The site on this target, a DNA-binding response regulator from a Chloroflexota bacterium, mixes acidic side chains, loop backbone and scattered nonpolar groups. A binder has to cover that surface while compensating for the water it displaces from charged and polar atoms. The starting design was an arginine-rich minibinder of 67 residues in two helices.

Target sequence: MSTQHANKISVLVADDHPPLRAGIRLMLSKTPDIYIIGEAGNGDEVAKLLDKLHPDVILLDLKMPNFSPSGFEKWARENYPETVTLVLTAHDRDAYLANMMESGAVGYLDKEMRAEQLISAIRRAALGEDLYTEQQKIRISKWQEGVEKKWNSLSEREKQVLRLLAEGIANKDISSRLYISLKTADKHIERIYQKLEVTSRAEAVVWAIENSSDFPY

Starting binder sequence: SVEERLREFEREFEEMVAHARRIIEKLRRQRSNSPKARRRRLRSLRYLARRFALFFSRLERFLRRNR

Predicted complex (target, then binder):
């Protein structure tokens, strides 16, 4: 921390697209109070640089290879509470919005926002302000209601099966634990996919993990 | 079971309180009054407030869904 940066806001940019990072550098280049302290192109890099550099704000992209943005954010909140995360993404889906807010991110911003808006958001985030708009809060609430509806559409047996899937238990072991045939367990899994509107075991597991804190097993 | 989930909420809450105590103790030992140090303390305190708010929001949703 040099004297010339003593009162400046340090920003870590985590995105795997070099042109975006260059655009952010340009947007911030004329600010007197904000500087980029580091750039990361993947999940391992962002975690290492967070530990090494202790930035004030992370600008975090959601789409990096082999990266769990919600998992990273939960870990970062627990281990680096002095740092805040602003999501900056082209992917404005209700699930991503809700999951990142619940994981602890302070804002969720469009990559195409104007430089003035990005600069203002960084300044507010550096103070720890919650930057979610009322419309984003409404979207989050509606997403959670949709999650509740899907959960309630599952039978009690289907809920049991889904929880075991989320624990990583193979279909054969699910059938033995629940005292049902493998064919019956597979049928429950197919119905779970349909009711949750997912197409794979991996998607069902992600759905369950992302929402498991809200449901009894 | 609902009871098992409630015990999980209790354990999480105990862990959150322990973590909050460590953060607050670290902040009490902070000697710098620089603008940067004050902002970092503010962010840590706002993190704690938000963490507990999110926890209670999750607990409220759980209780509502299991009425």
């Amino acid at each position: 921390m040099s004297t010339q940066h003593a009162n400046k806001i340090s920003v870590l940019v985590a995105d795997d697209h070099p042109p975006l990072r260059a655009g952010i550098r340009l947007m911030l280049s004329k600010t007197p109070d904000i500087y980029i302290i580091g750039e990361a192109g993947n999940g391992d890099e962002v975690a290492k640089l967070l530990d090494k550099l202790h930035p004030d704000v992370i600008l975090l992209d959601l789409k990096m290879p082999n990266f769990s943005p919600s998992g990273f954010e939960k870990w970062a909140r627990e281990n680096y509470p002095e740092t805040v995360t602003l999501v900056l993404t082209a992917h404005d889906r209700d699930a991503y919005l809700a999951n990142m807010m619940e994981s602890g991110a302070v804002g969720y911003l469009d990559k195409e926002m104007r430089a003035e808006q990005l600069i203002s958001a960084i300044r507010r985030a550096a103070l720890g302000e919650d930057l979610y708009t009322e419309q984003q809060k409404i979207r989050i609430s509606k997403w959670q209601e949709g999650v509740e509806k899907k959960w309630n559409s599952l039978s009690e047996r289907e809920k049991q099966v889904l929880r075991l899937l989320a624990e990583g238990i193979a279909n054969k072991d699910i059938s033995s634990r629940l005292y049902i045939s493998l064919k019956t367990a597979d049928k429950h899994i197919e119905r779970i996919y349909q009711k949750l509107e997912v197409t794979s075991r991996a998607e069902a597991v992600v759905w369950a993990i992302e929402n498991s804190s809200d449901f009894p097993y | 079971s609902v009871e098992e989930r409630l015990r999980e909420f209790e354990r999480e809450f105990e862990e959150m309180v322990a973590h909050a105590r460590r953060i607050i103790e670290k902040l009490r030992r902070q000697r710098s009054n620089s603008p940067k140090a004050r902002r970092r303390r503010l962010r840590s305190l706002r993190y704690l407030a938000r963490r507990f708010a999110l926890f209670f929001s999750r607990l409220e949703r759980f209780l509502r869904r299991n009425r």

All structures and effects reported here came from a structural model, and remain plausible predictions that no experiment has checked. Every mutation was made in the binder, and each variant was compared with the template, the best design up to that point.

The first variant combined Arg50 to Met with Phe62 to Leu and scored level with the template, which was retained. Arg50 had only grazed the target, whereas methionine packed against target Gly104. Leu62 gave up the phenylalanine's contact with target Pro216. The gain and loss may have cancelled, or neither may have mattered much.

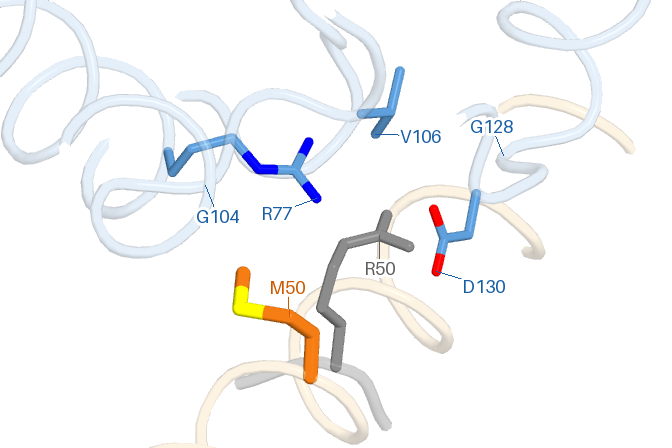
Arg50 to Met near target Gly104, Val106 and Gly128, with the old side chain gray, the new one orange and target residues blue. Here and below, any dashes link polar atoms that lie close in one sampled model; a bond that most other predictions lack is treated as absent in the text.

Arg40 to Tyr, Tyr47 to Lys and Arg65 to Glu were together predicted to impair binding severely. The model could not place this variant reliably, so only the old contacts offered clues. Tyr47 had rested against target Arg77 and Pro81, where lysine would substitute a like charge for an aromatic ring. Arg65 had formed a salt bridge with target Glu148, and Arg40 had made little contact.

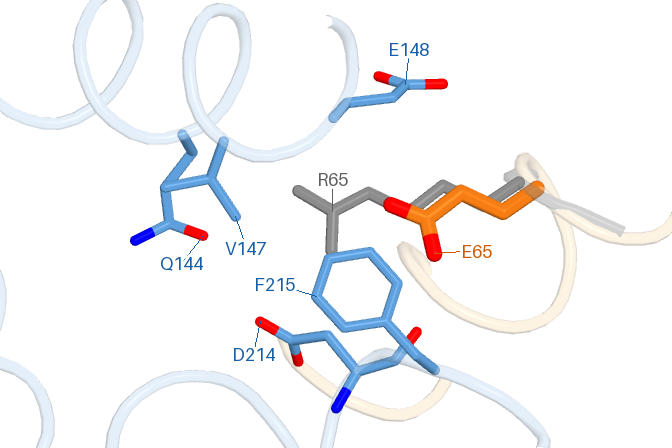
Arg65 to Glu, overlaid on the template's pose, with target Gln144, Glu148, Asp214 and Phe215.

Glu4 to Arg with Ser44 to Asp scored far below the template. No dependable complex emerged, although both original residues had been marginal, Glu4 near target Tyr217 and Ser44 near target Pro81 and Glu82. Repulsion between Asp44 and that glutamate was a possible cause.

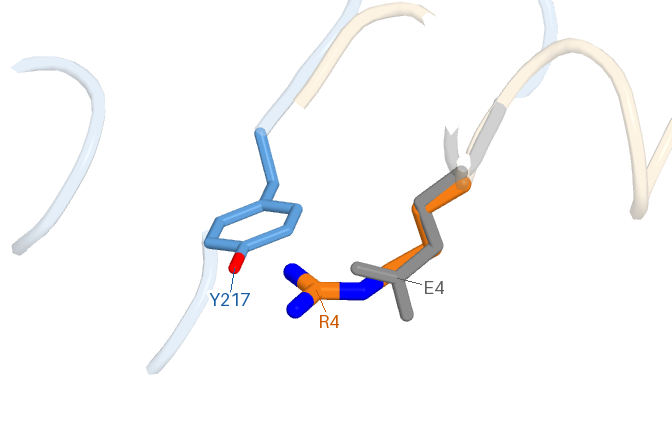
Glu4 to Arg, overlaid on the template's pose, with target Tyr217.

Glu8 to Ala with Ser32 to Asp was predicted to bind more tightly. Glu8, in the first helix, had lacked a stable contact, while alanine packed against target Pro216. A methyl group plausibly suited the proline ring better than a carboxylate did. Position 32, in the connecting loop, stayed clear of the target, though an indirect contribution was possible. This variant became the template.

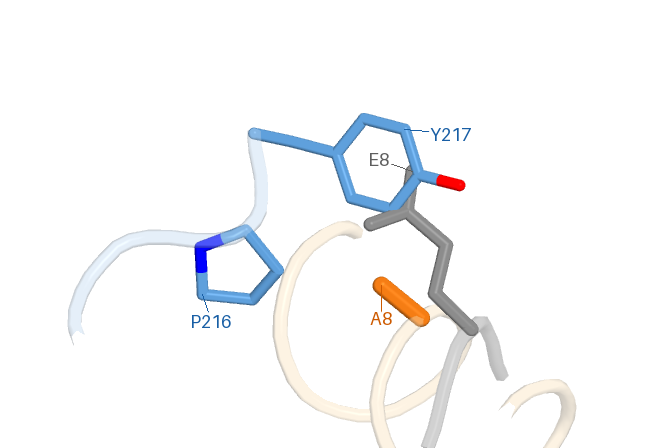
Glu8 to Ala beside target Pro216 and Tyr217.

For Ser44 to Trp with Arg58 to Leu, the predicted effect was negative. Tryptophan added packing on target Pro81 and Glu82 and a hydrogen bond to the latter. Leucine, however, could not reproduce Arg58's salt bridge to target Asp214 or its hydrogen bond to the backbone of target Ser213. Those losses may have outweighed the added packing.

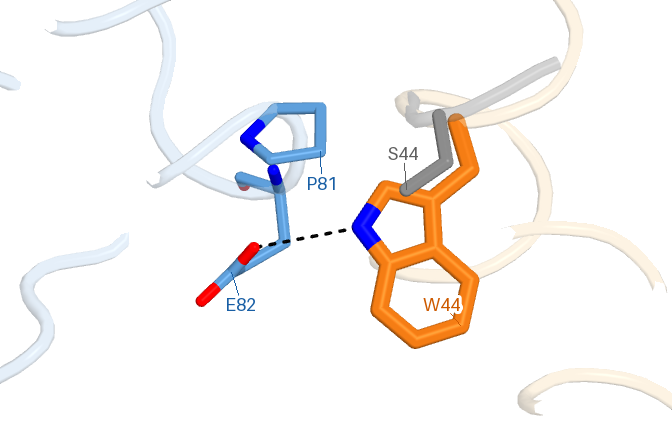
Ser44 to Trp beside target Pro81 and Glu82.

Pro35 to Leu, Arg43 to Met and Arg61 to Asn were computed to be highly unfavorable as a set, and left the binding mode unresolved. Arg43 had formed a salt bridge with target Asp56, hydrogen-bonded to the backbone of target Glu82 and Ala126, and packed on target Val84. Methionine has neither the charge nor the donors, making this the likeliest culprit. Arg61's salt bridge to target Asp214 was also removed, while Pro35 had been peripheral.

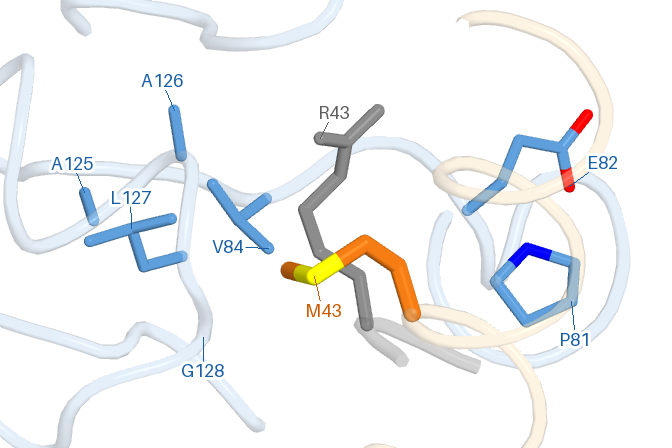
Arg43 to Met among target Glu82, Val84, Ala126 and Gly128.

A variant carrying Arg5 to Val, Phe9 to Leu and Arg46 to Val was predicted to bind more weakly. Val5 gained packing on target Tyr217, and position 9 remained out of contact. Val46 lost the arginine's hydrogen bond to the backbone of target Leu127, and binder Arg39 let go of target Asn7 and Leu127. A short, branched side chain appeared poorly suited to reaching this stretch of backbone.

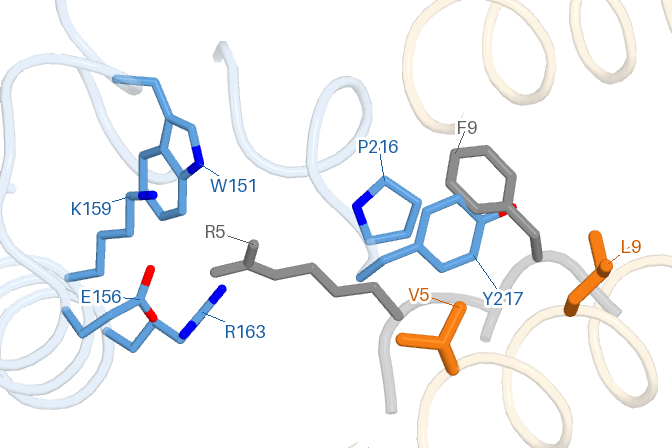
Arg5 to Val and Phe9 to Leu, with target Trp151, Pro216 and Tyr217.

Leu54 to Asn, Arg58 to Glu and Arg61 to Gln jointly scored below the template. The binder shifted, and all three positions disengaged. Leu54 had packed against target Met101 and Glu102, and both arginines had paired with target Asp214. Glu58 would be expected to repel that aspartate, although lost packing could also have contributed.

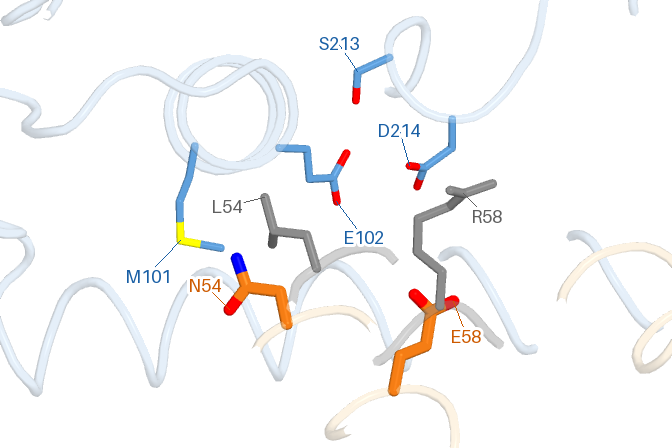
Leu54 to Asn and Arg58 to Glu, with target Met101, Glu102, Ser213 and Asp214.

The predicted effect of Phe9 to Glu, Arg43 to Ile and Arg50 to Ala was strongly negative, with no credible placement of the binder. Isoleucine, like methionine, could not supply Arg43's polar network. Ala50 also removed a hydrogen bond that Arg50 made in this template to the backbone of target Gly128. Phe9 had no stable target contact, but a charge there might have disturbed the binder's own fold.

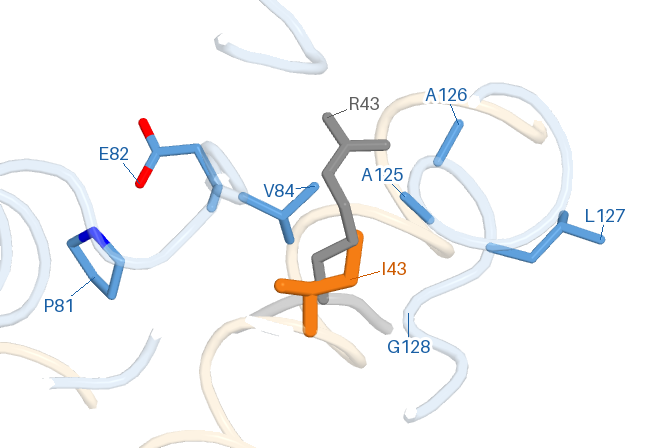
Arg43 to Ile among target Glu82, Val84, Ala126 and Gly128.

Lys26 to Arg, Ser44 to Met and Arg65 to Glu were together predicted to improve binding. Arg26 formed a salt bridge with target Glu82 that lysine had not made, and Met44 packed against the same residue. Glu65 kept contact with target Glu148, traded target Phe215 for Lys149, and hydrogen-bonded through its backbone to target Asn152. Binder Arg5 and Arg64 gained salt bridges to target Glu148 and Glu145, respectively. No single mutation could be credited, but Glu65 alone now seemed unlikely to explain the second variant's result. All three were carried into the new template.

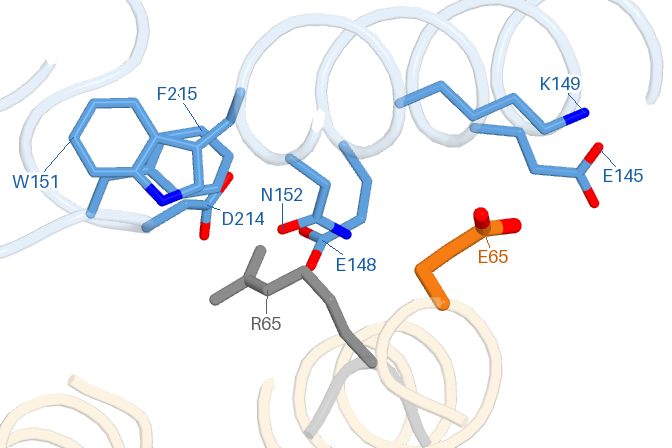
Arg65 to Glu with target Glu145, Glu148, Lys149, Asn152 and Phe215.

Arg5 to His, Leu42 to Gln and Arg58 to Ile gave a variant predicted to bind much more weakly. His5 hydrogen-bonded to the backbone of target Asn152 but lost the arginine's salt bridge to target Glu148 and its contacts with target Asp214 and Phe215. Gln42 scarcely reached target Leu127, on which leucine had packed, and Ile58 lost the pairing with target Asp214. Weakening several separate patches at once probably explained the size of the effect.

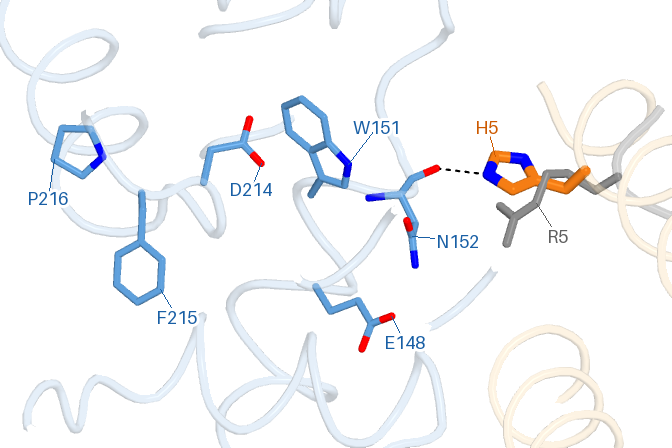
Arg5 to His with target Glu148, Asn152, Asp214 and Phe215.

Pro35 to Glu with Glu65 to Leu was computed to be favorable. Leu65 packed against target Glu145 and Glu148, giving up the contacts with target Lys149 and Asn152. Leucine could plausibly cover the glutamates' methylene groups without bringing another negative charge near them. Glu35 made less contact with target Asn7 than proline had, while binder Arg39 gained a hydrogen bond to the backbone of target Lys8. Either mutation could have been responsible, and both entered the template.

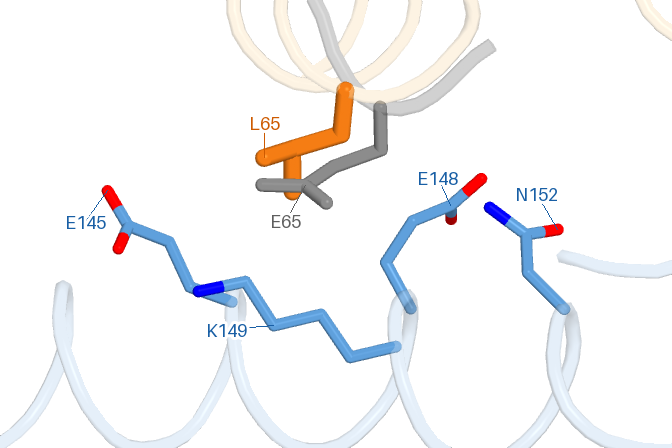
Glu65 to Leu with target Glu145, Glu148, Lys149 and Asn152.

Phe13 to Tyr, Tyr47 to Ala and Arg51 to Ser were predicted to impair binding when combined. Positions 13 and 51 had no lasting target contact before or after. Alanine was too small to maintain Tyr47's packing on target Arg77 and Pro81, the most direct explanation, although binder Arg5 also lost its salt bridge to target Glu148.

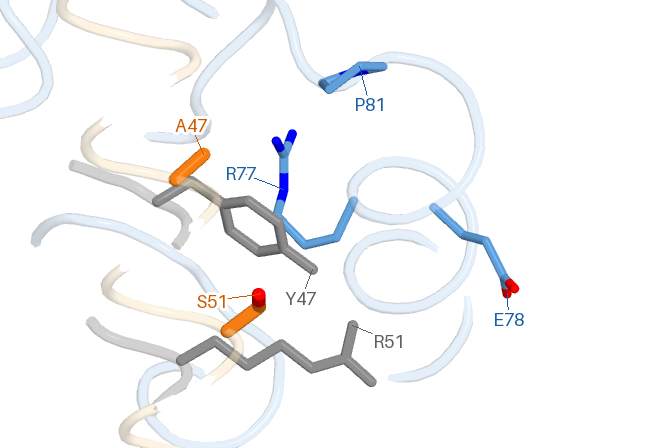
Tyr47 to Ala and Arg51 to Ser, with target Arg77, Glu78 and Pro81.

His19 to Tyr with Arg43 to Trp was computed to be very unfavorable, and the model found no convincing complex. His19 had packed on target Glu78 and hydrogen-bonded to its backbone, a fit that the longer tyrosine might not preserve. Tryptophan offered bulk at position 43 but no charge for target Asp56, consistent with the earlier replacements there.

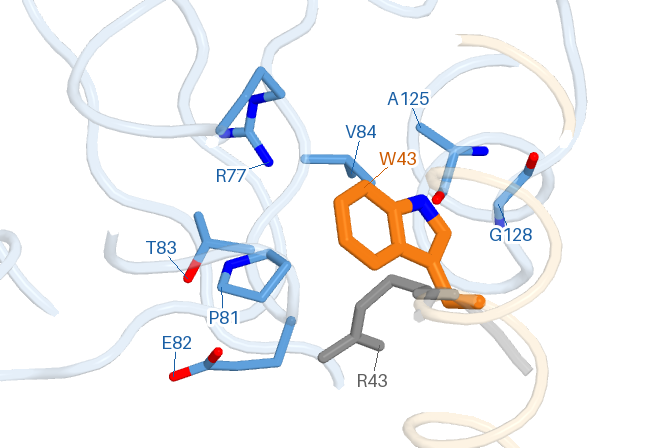
Arg43 to Trp, overlaid on the template's pose, with target Pro81, Glu82, Val84 and Gly128.

With Arg39 to Lys and Arg46 to Pro, the design scored far below the template. Lys39 retained the charge but lost the hydrogen bonds to the backbone of target Asn7 and Lys8 and the packing on target Leu127, suggesting that arginine's reach and shape mattered. Pro46 lost the hydrogen bond to target Leu127 and may have distorted the second helix. Binder His19, Leu42 and Tyr47 also shed contacts.

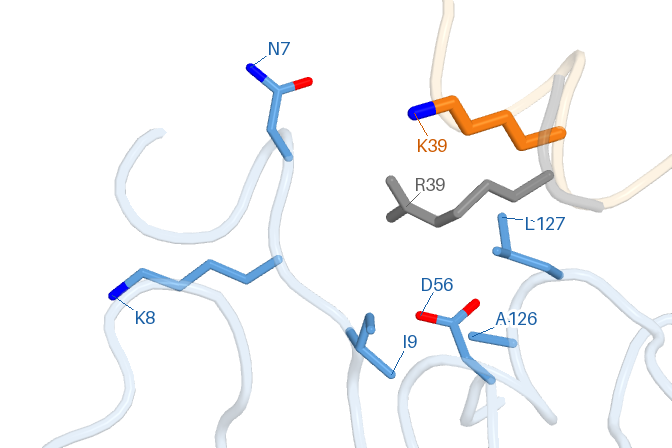
Arg39 to Lys with target Asn7, Lys8, Asp56 and Leu127.

Ala49 to Gly with Arg67 to Gln left predicted binding essentially unchanged, and the template was kept. Neither position engaged the target in either design. Glycine tends to destabilize helices, but no such cost was evident here.

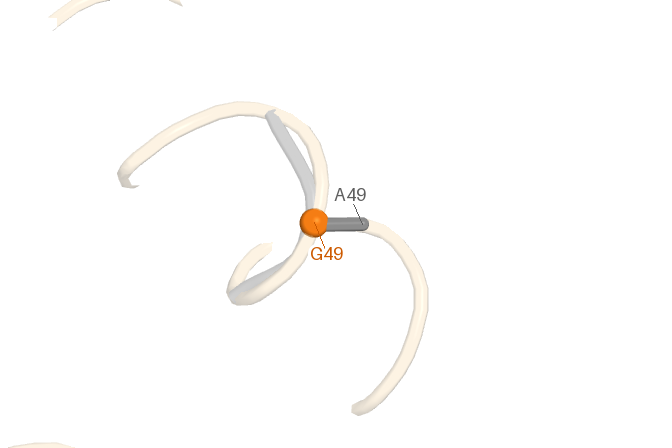
Ala49 to Gly, with no target residue near enough to be drawn.

Arg50 to His with Asn66 to His was predicted to bind more weakly. His50 packed on target Met101 and hydrogen-bonded to its backbone, where arginine had been only loosely engaged. His66, near the binder's C-terminus, lost asparagine's hydrogen bonds to target Glu148 and Asn152. Since position 50 had tolerated methionine, the loss of those bonds was the likelier cause.

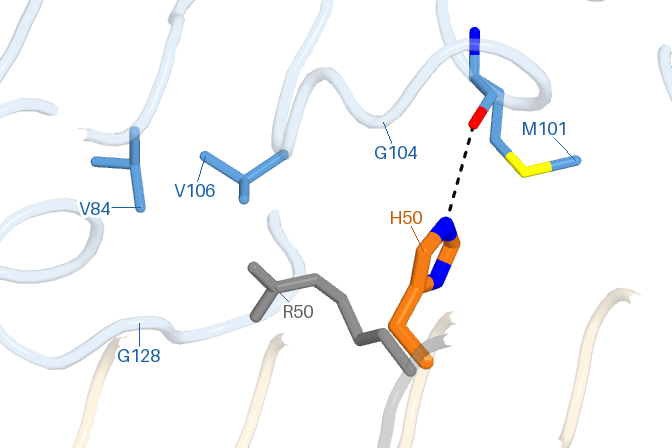
Arg50 to His with target Met101, Gly104, Val106 and Gly128.

Met16 to Ala with Ala53 to Ser had a neutral predicted effect and was not adopted. Both positions lacked stable target contacts throughout. Binder Arg58 gained packing on target Glu102, to no apparent benefit.

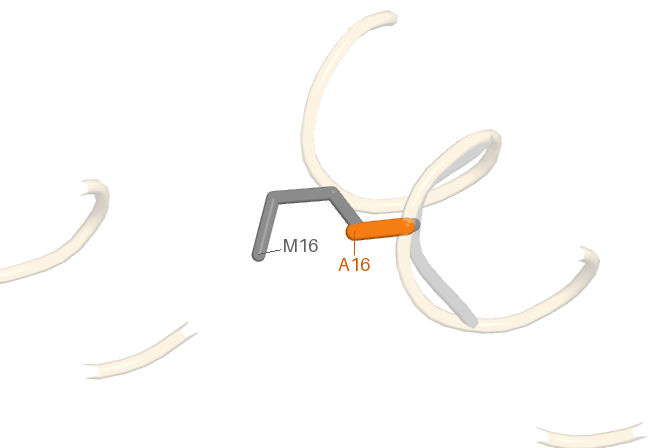
Met16 to Ala, with no target residue within drawing range.

The best design overall was the template established by the twelfth variant. It differed from the start by Glu8 to Ala, Lys26 to Arg, Ser32 to Asp, Pro35 to Glu, Ser44 to Met and Arg65 to Leu (by way of Glu). It scored far above the starting design, and its interface was modelled with confidence.

Final binder sequence: SVEERLRAFEREFEEMVAHARRIIERLRRQRDNSEKARRRRLRMLRYLARRFALFFSRLERFLRLNR

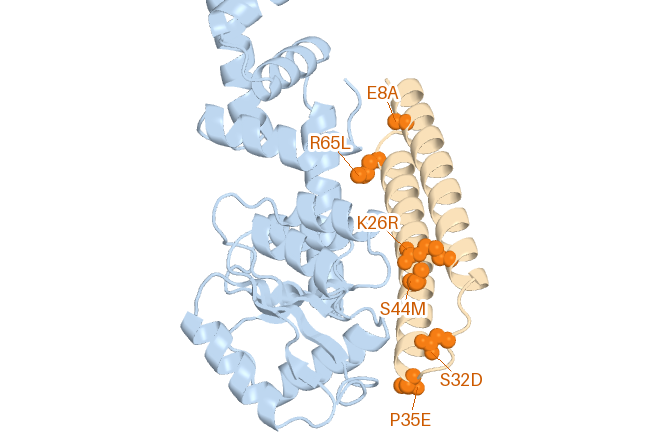
The final complex, with the target pale blue, the binder pale orange and side chains that differ from the start as orange spheres.

Because mutations were made in groups, the preferences at individual positions remained inferences. Taken together, the predictions favored arginines that paired with target acids or reached target backbone. Binder Arg43 was the clearest case, linking target Asp56 with the backbone of Glu82 and Ala126. Binder Arg39 and Arg46 held the backbone at target Asn7, Lys8 and Leu127, while binder Arg5, Arg26 and Arg58 paired with target Glu148, Glu82 and Asp214, respectively.

Around these anchors, the predictions favored nonpolar or aromatic packing: binder Leu42 on target Leu127, Met44 and Tyr47 on target Pro81, Leu54 on target Met101, and Leu65 along target Glu145 and Glu148. A small side chain at binder position 8 and a hydrogen-bonding asparagine at 66 also appeared suitable. The changes to avoid, on these predictions, were replacing the anchoring arginines (even with lysine, at 39), placing acids at 44 or 58, removing the ring at 47, and putting proline at 46. New contacts elsewhere did not make up for a lost anchor.